Interviewer: The target is thioredoxin from Oxalobacteraceae: MSILTLQPNTRAQLAEWLSGDAWVIACLCAAWCDTCRAYRNAFDELAARHPDKRFVWIDIEDEADVVGDIDVENFPTLLIQRSDTVAFFGTVLPDAKLADRLIAAQAAKSDSEIRAEAVSSAERQGWQQDCNLRVRLSEVLG

The starting minibinder is: SVEKALRRTFYMLNHELYHAGPLGKVYNREFLALLRDRAYDEMVEAADRLAEDMPGQYDEYIEELKELARRMA

Folding the sequences together gives this model.
């Protein structure tokens, strides 16, 4: 199983993914957003092409307890995380080919490269503090 | 809940502002900072400024956001 929708009963599964070493790709969206609805099928197909990775769809209104304080400027927003390191956070075009290239770029890096990048700027350091799903899940799962 | 209704209205408005040119993006970022800080009184003030700067464009969102923000304050 390589994709889930974040709900109270799937939070533990996402936390398990983030305690391992698989890449986790989260899409932050809202149910009323037409762009999000159009993107969902492409996101699911992308997940099918990456069975070694983990994909999660997050409605930011339904899951405000987990992600409500994250600054989401617009939709869709991707968050790419491995274990305790946020490698990417940002608004992206609703384009699975672009997402695929972005994921590949992160996955091609070594652990040391990913960790070095995570602290290479104030913006990226902010991602570790503000967007880290592993931390946020531990707070709600207690 | 009031908070859930506020967040829905907030994100619907902010989605529109993101696409409303440079002034809209300034408001988008201001509103995000106010939501993060739970600064609901300041959010009402910002919504009033938005109504003056973009008259007639977001009136229903603005009035609903203000009402909900006042209830949260």

Designer: All structures here are computed, so every effect on binding is a prediction, not a measurement.

Interviewer: What does L32M do in the binder's second helix?

Designer: Leu32 rests against the target's Asp71, Val72 and Glu73. Methionine is expected to hurt badly, and the parent sequence stays. The variant has no reliable docked position, perhaps because a longer, more flexible chain fits this loop less well than branched leucine.

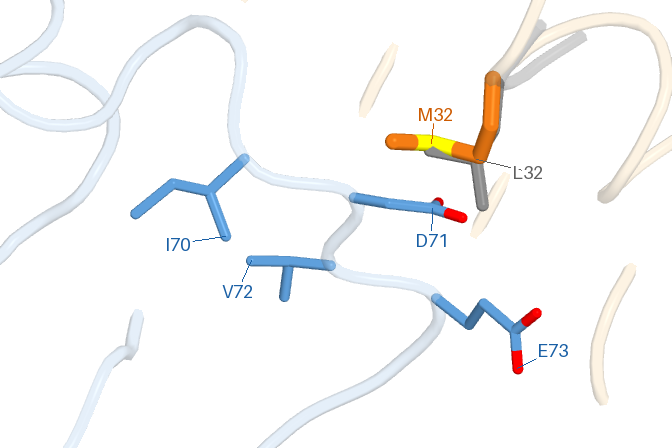
L32M is shown with the old side chain gray, the new one orange, and target residues Ile70, Asp71, Val72 and Glu73 blue. Here and below, any dashes link polar atoms that lie close in one sampled model; a bond that most other predictions lack is treated as absent in the text.

Interviewer: And M12K, in the first helix?

Designer: Met12 lies against the target's Trp32. Lysine is far superior by the score, so M12K enters the parent sequence. Lys12 still touches Trp32, while binder Tyr11 gains contacts with target Glu61 and Phe75. Lysine's slender chain may cover the ring while its compact charged tip suits an aromatic face in acidic surroundings.

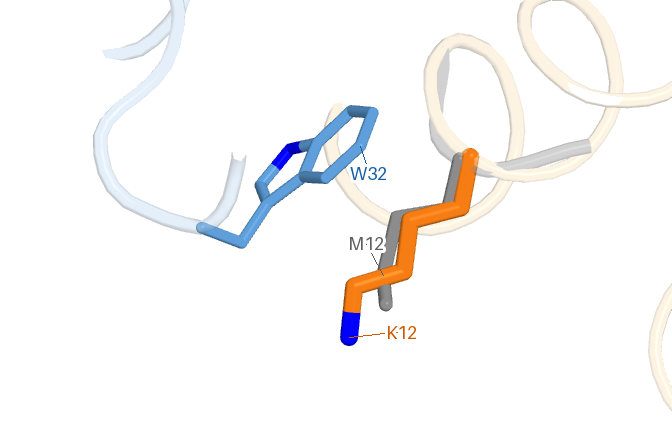
M12K is shown beside target Trp32.

Interviewer: What about Y58F, in the fourth helix?

Designer: Tyr58 has no steady contact with the target. The score is essentially level, and the mutation is not kept. Phe58 makes no lasting contact either, so the missing hydroxyl probably matters little to the interface.

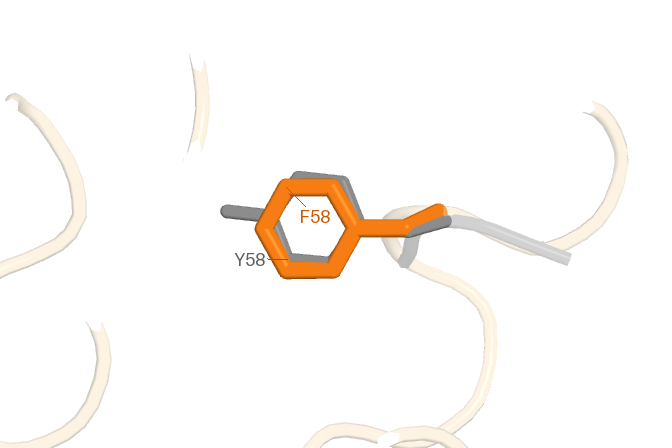
Y58F is shown with no target residue near enough to draw.

Interviewer: Back in the first helix, how does H19D fare?

Designer: His19 hydrogen-bonds to the target's Asn74. Aspartate is expected to hurt and is set aside. Asp19 only grazes Asn74. Binder Tyr18 gains target Thr91, but binder Arg7 and Tyr11 lose target Ala64 and Glu61, respectively. A negative charge may be unwelcome near this acidic target loop.

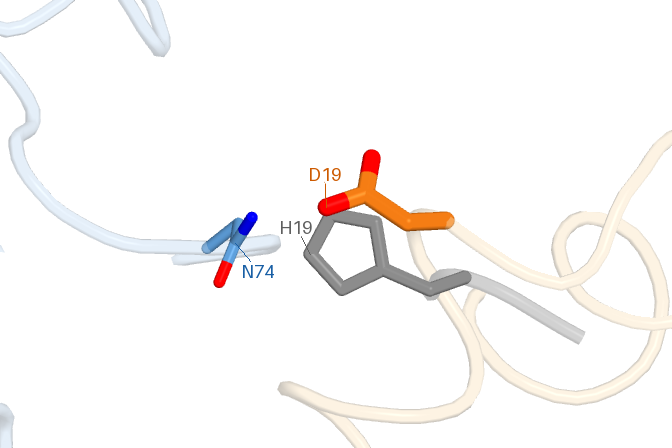
H19D appears next to target Asn74.

Interviewer: What happens with K12R?

Designer: Lys12 leans on the target's Trp32. The arginine variant is far inferior by the score, so lysine stays. Arg12 still reaches Trp32, but binder Arg8 no longer does. Positive charge alone seems insufficient, and the broad guanidinium group may crowd its neighbor one helical turn away.

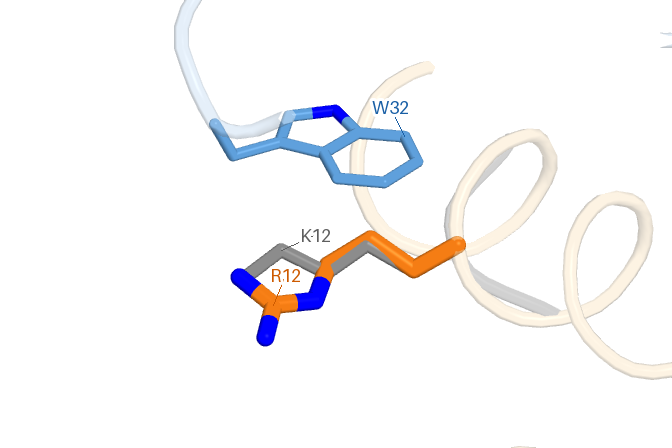
K12R is drawn with target Trp32.

Interviewer: How about L32E?

Designer: Leu32 covers the target loop from Asp71 to Glu73. Glutamate is expected to hurt severely, and leucine remains. No convincing complex emerges, plausibly because the mutation replaces a hydrophobic contact with a carboxylate beside two acidic target residues.

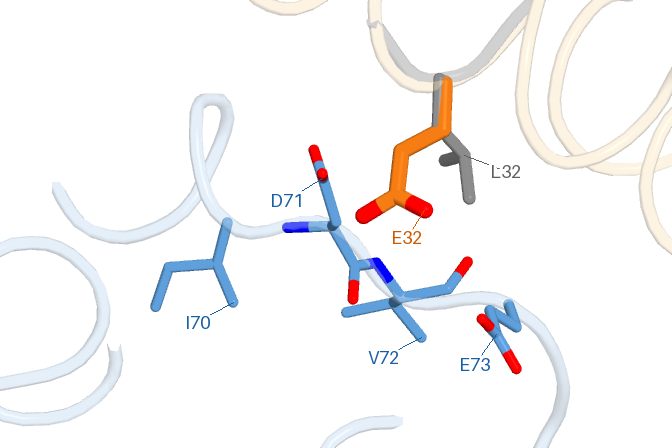
L32E, overlaid on the parent's pose, is shown with target Ile70, Asp71, Val72 and Glu73.

Interviewer: What does Y18R do in the first helix?

Designer: Tyr18 sits against the target's Glu73 and Asn74. By the score, arginine is much inferior, and it is dropped. The binder can no longer be placed with confidence. Although a positive charge could complement Glu73, the flat ring probably supplies packing that arginine cannot.

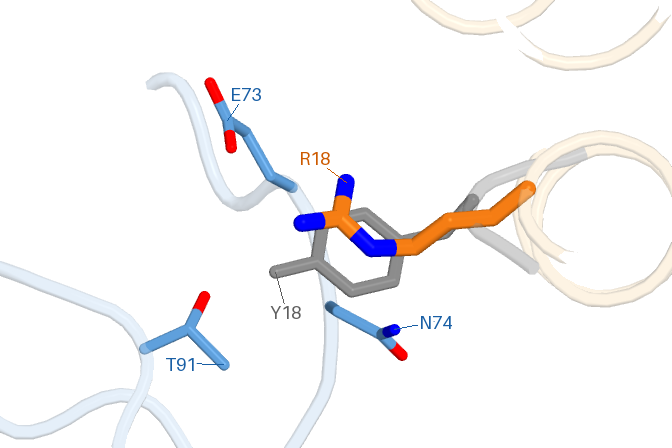
Y18R is shown among target Glu73, Asn74 and Thr91.

Interviewer: And K12I?

Designer: This again replaces the lysine touching target Trp32. It is expected to hurt greatly, leaving the parent sequence unchanged. Ile12 keeps that contact, but binder Arg7, Arg8 and Tyr11 lose their packing against target Ala64, Trp32 and Glu61, respectively. A short, uncharged side chain branching near the backbone may change how the whole helix settles.

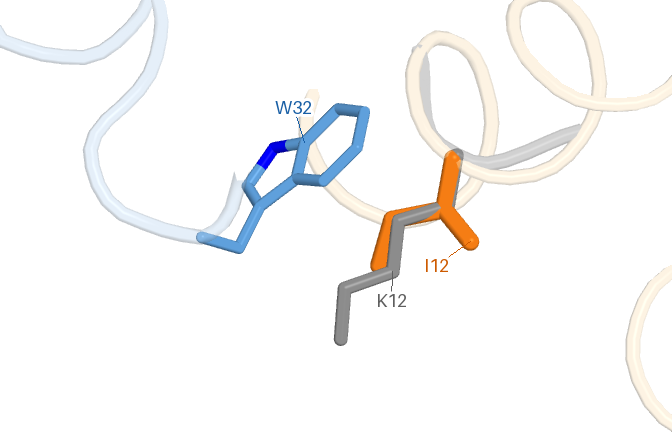
K12I appears beside target Trp32.

Interviewer: What about R7A, near the start of that helix?

Designer: Arg7 touches the target's Ala64 and Gly68 and hydrogen-bonds to the Gly68 backbone. Alanine is far inferior by the score and is discarded. There is no dependable bound arrangement. A methyl group can neither reach as far nor donate that bond, which suggests that arginine anchors this end of the helix.

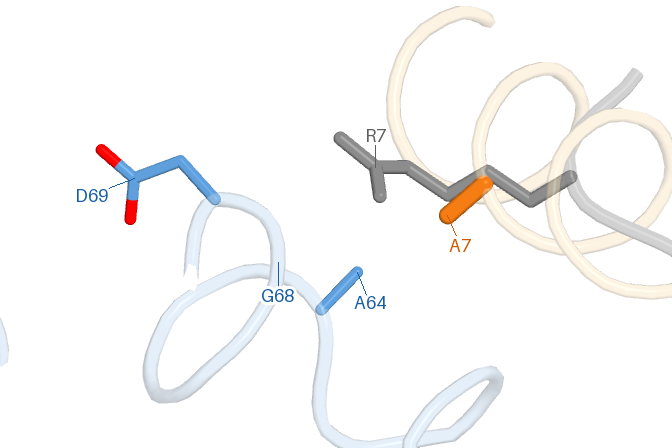
R7A is drawn with target Ala64, Gly68 and Asp69.

Interviewer: How does L32M fare with Lys12 now in the binder?

Designer: Leu32 still meets target Asp71, Val72 and Glu73. Methionine is again expected to hurt badly and is not adopted. This time it contacts Asp71 and Val72 but misses Glu73, and binder Tyr11 loses target Glu61. The loop seems to favor leucine's shape over hydrophobicity alone.

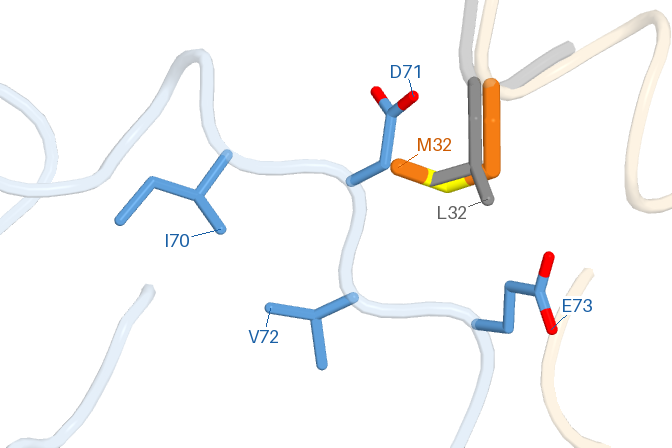
L32M is shown against target Ile70, Asp71, Val72 and Glu73.

Interviewer: What comes of H19N?

Designer: His19 offers its hydrogen bond to target Asn74. Asparagine is expected to make little difference, so histidine stays. Asn19 hardly reaches Asn74, implying that the bond is dispensable. Since aspartate is similar in size and also loses the bond, its penalty more likely comes from charge.

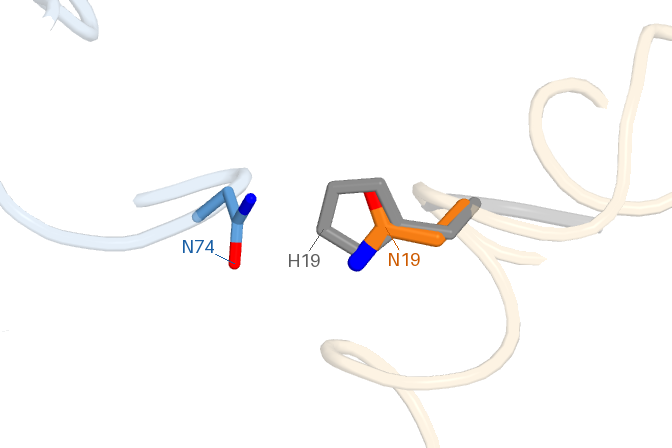
H19N is drawn next to target Asn74.

Interviewer: And R7P?

Designer: Arg7 lies along target Ala64 and Gly68, bonding to the latter's backbone. The score puts proline far below arginine, which is retained. The variant finds no well-defined place on the target. Proline cannot make the side-chain hydrogen bond and may also distort the helix.

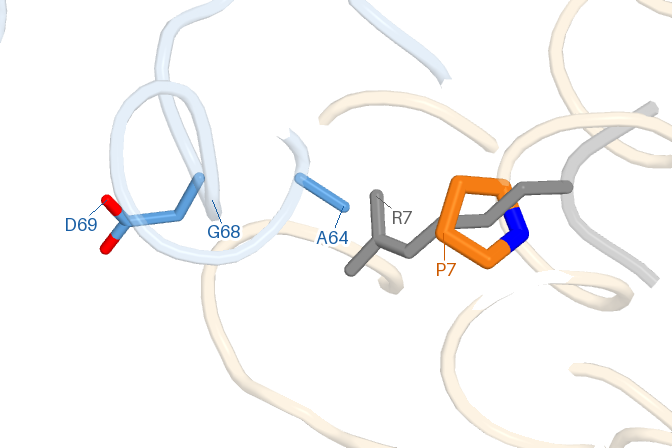
R7P appears with target Ala64, Gly68 and Asp69.

Interviewer: What does K12G do?

Designer: Lys12 supplies a contact with target Trp32. Removing its side chain is expected to hurt sharply, so the parent sequence stands. The docking becomes uncertain, probably because glycine leaves nothing to cover the ring and makes the helix more flexible.

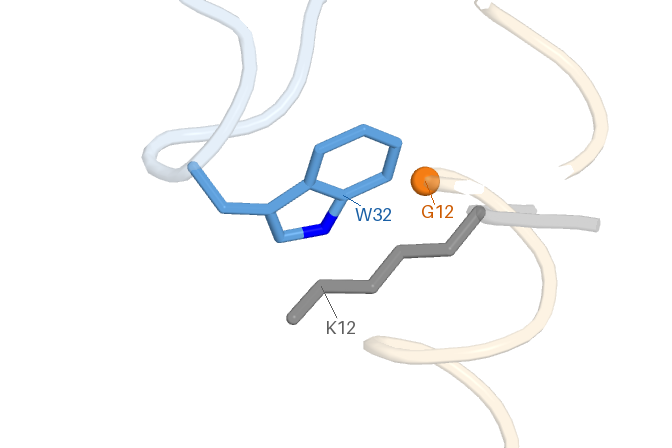
K12G is shown near target Trp32.

Interviewer: In the second helix, what about R36Y?

Designer: Arg36 touches the target's Asp69 and forms a salt bridge with its Asp71. Tyrosine is greatly inferior by the score and is left out. No trustworthy complex is predicted. A neutral ring cannot replace the salt bridge, so charge pairing likely matters here.

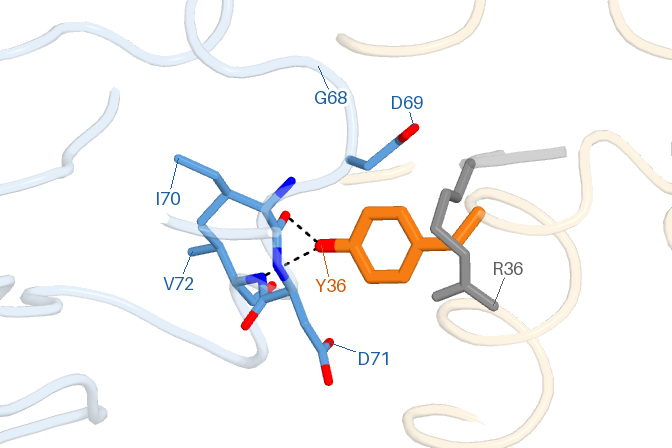
R36Y is shown along the target stretch from Gly68 to Val72.

Interviewer: How does R7T turn out?

Designer: Arg7 provides packing against target Ala64 and Gly68, plus the backbone hydrogen bond. Threonine is expected to hurt a great deal, and arginine stays. The binder's placement is unresolved. Threonine can donate a hydrogen bond, but is probably too short to span this gap.

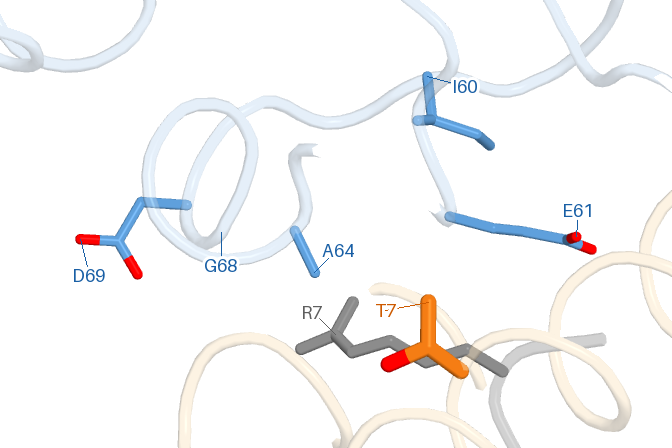
R7T is drawn with target Ile60, Glu61, Ala64, Gly68 and Asp69.

Interviewer: What about Q57V, in a binder loop?

Designer: Gln57 makes no persistent target contact. Valine is inferior by the score and is not carried forward. Val57 has no steady contact either, yet binder Arg8 loses its packing against target Trp32 and its salt bridge to target Glu61. The contacts do not explain how the effect travels there.

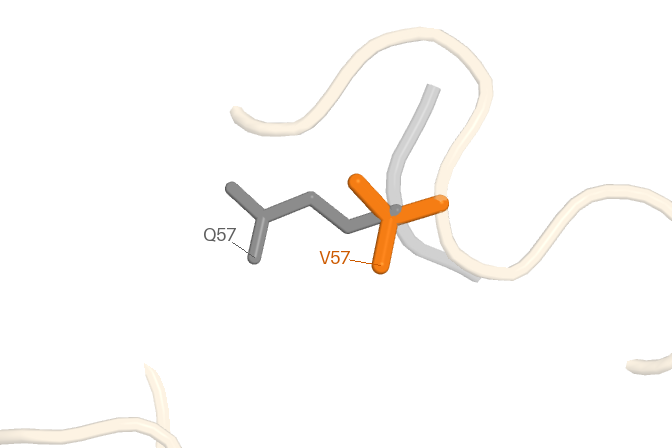
Q57V is shown without target residues, none being close enough to draw.

Interviewer: And L32N?

Designer: Leu32 spans target Asp71, Val72 and Glu73. Asparagine is expected to hurt heavily, so leucine is kept. Asn32 touches Asp71 and hydrogen-bonds to the Val72 backbone, but gives up packing against Val72 and Glu73. The new bond apparently cannot repay the lost nonpolar fit.

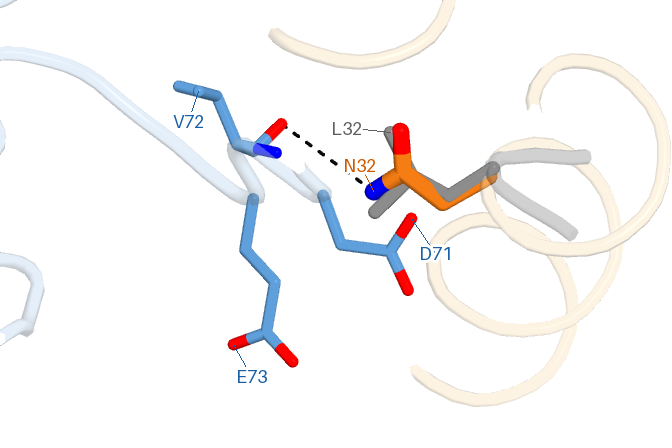
L32N appears beside target Asp71, Val72 and Glu73.

Interviewer: What does H15S do in the first helix?

Designer: His15 presses against target Trp32 and hydrogen-bonds to target Asn74. Serine is expected to help, and it joins the parent sequence. Ser15 keeps a bond to Asn74 while giving up the Trp32 contact. A smaller polar group may fit more comfortably between them, though the contacts alone do not establish why.

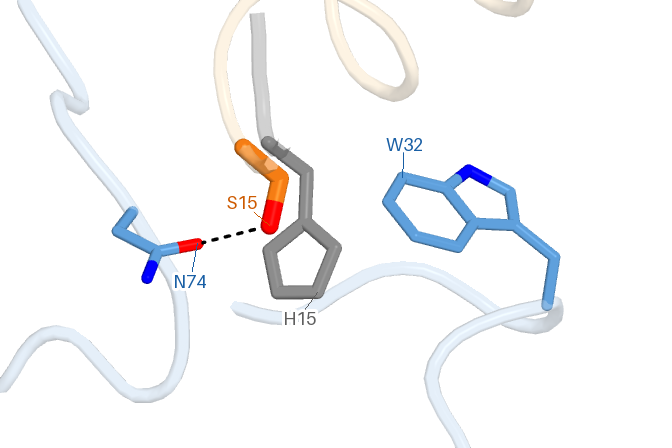
H15S is shown with target Trp32 and Asn74.

Interviewer: Which design is best overall?

Designer: The one carrying M12K and H15S, which is far superior to the start by the score and has a confidently predicted interface: SVEKALRRTFYKLNSELYHAGPLGKVYNREFLALLRDRAYDEMVEAADRLAEDMPGQYDEYIEELKELARRMA

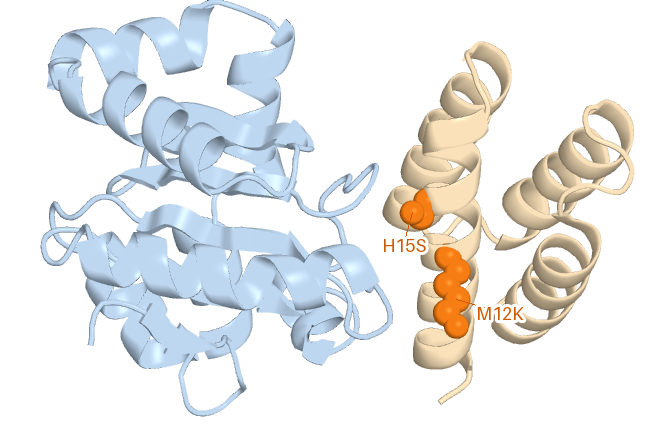
The final complex is shown with the target pale blue, the binder pale orange, and the M12K and H15S side chains as orange spheres.

Interviewer: What does this target want from a binder?

Designer: The predictions favor positive side chains facing its acidic loops, together with closely fitted packing. On the binder's first helix, they favor Arg7 for reaching the target's Gly68 backbone, lysine specifically at position 12 against target Trp32, a small polar Ser15 bonding to target Asn74, and aromatic Tyr18 over target Glu73, Asn74 and Thr91. On the second helix, they favor Leu32 against target Asp71 through Glu73, and Arg36 paired with Asp71.

Other modeled contacts are untested by mutation. Binder Tyr11 nestles against target Ile60, Glu61 and Phe75, and binder Asn28 bonds to the target's Glu73 backbone. Binder Lys4, Arg8, Arg29 and Arg38 form salt bridges with target Asp62, Glu61, Glu73 and Asp69, respectively.

In the binder, the predictions disfavor acidic residues at 19 or 32, short side chains at 7, and trading away the ring at 18 or the charge at 36. They tolerate neutral asparagine at 19 and phenylalanine at 58, but warn against even conservative swaps where shape appears to matter, such as methionine for Leu32 or arginine for Lys12.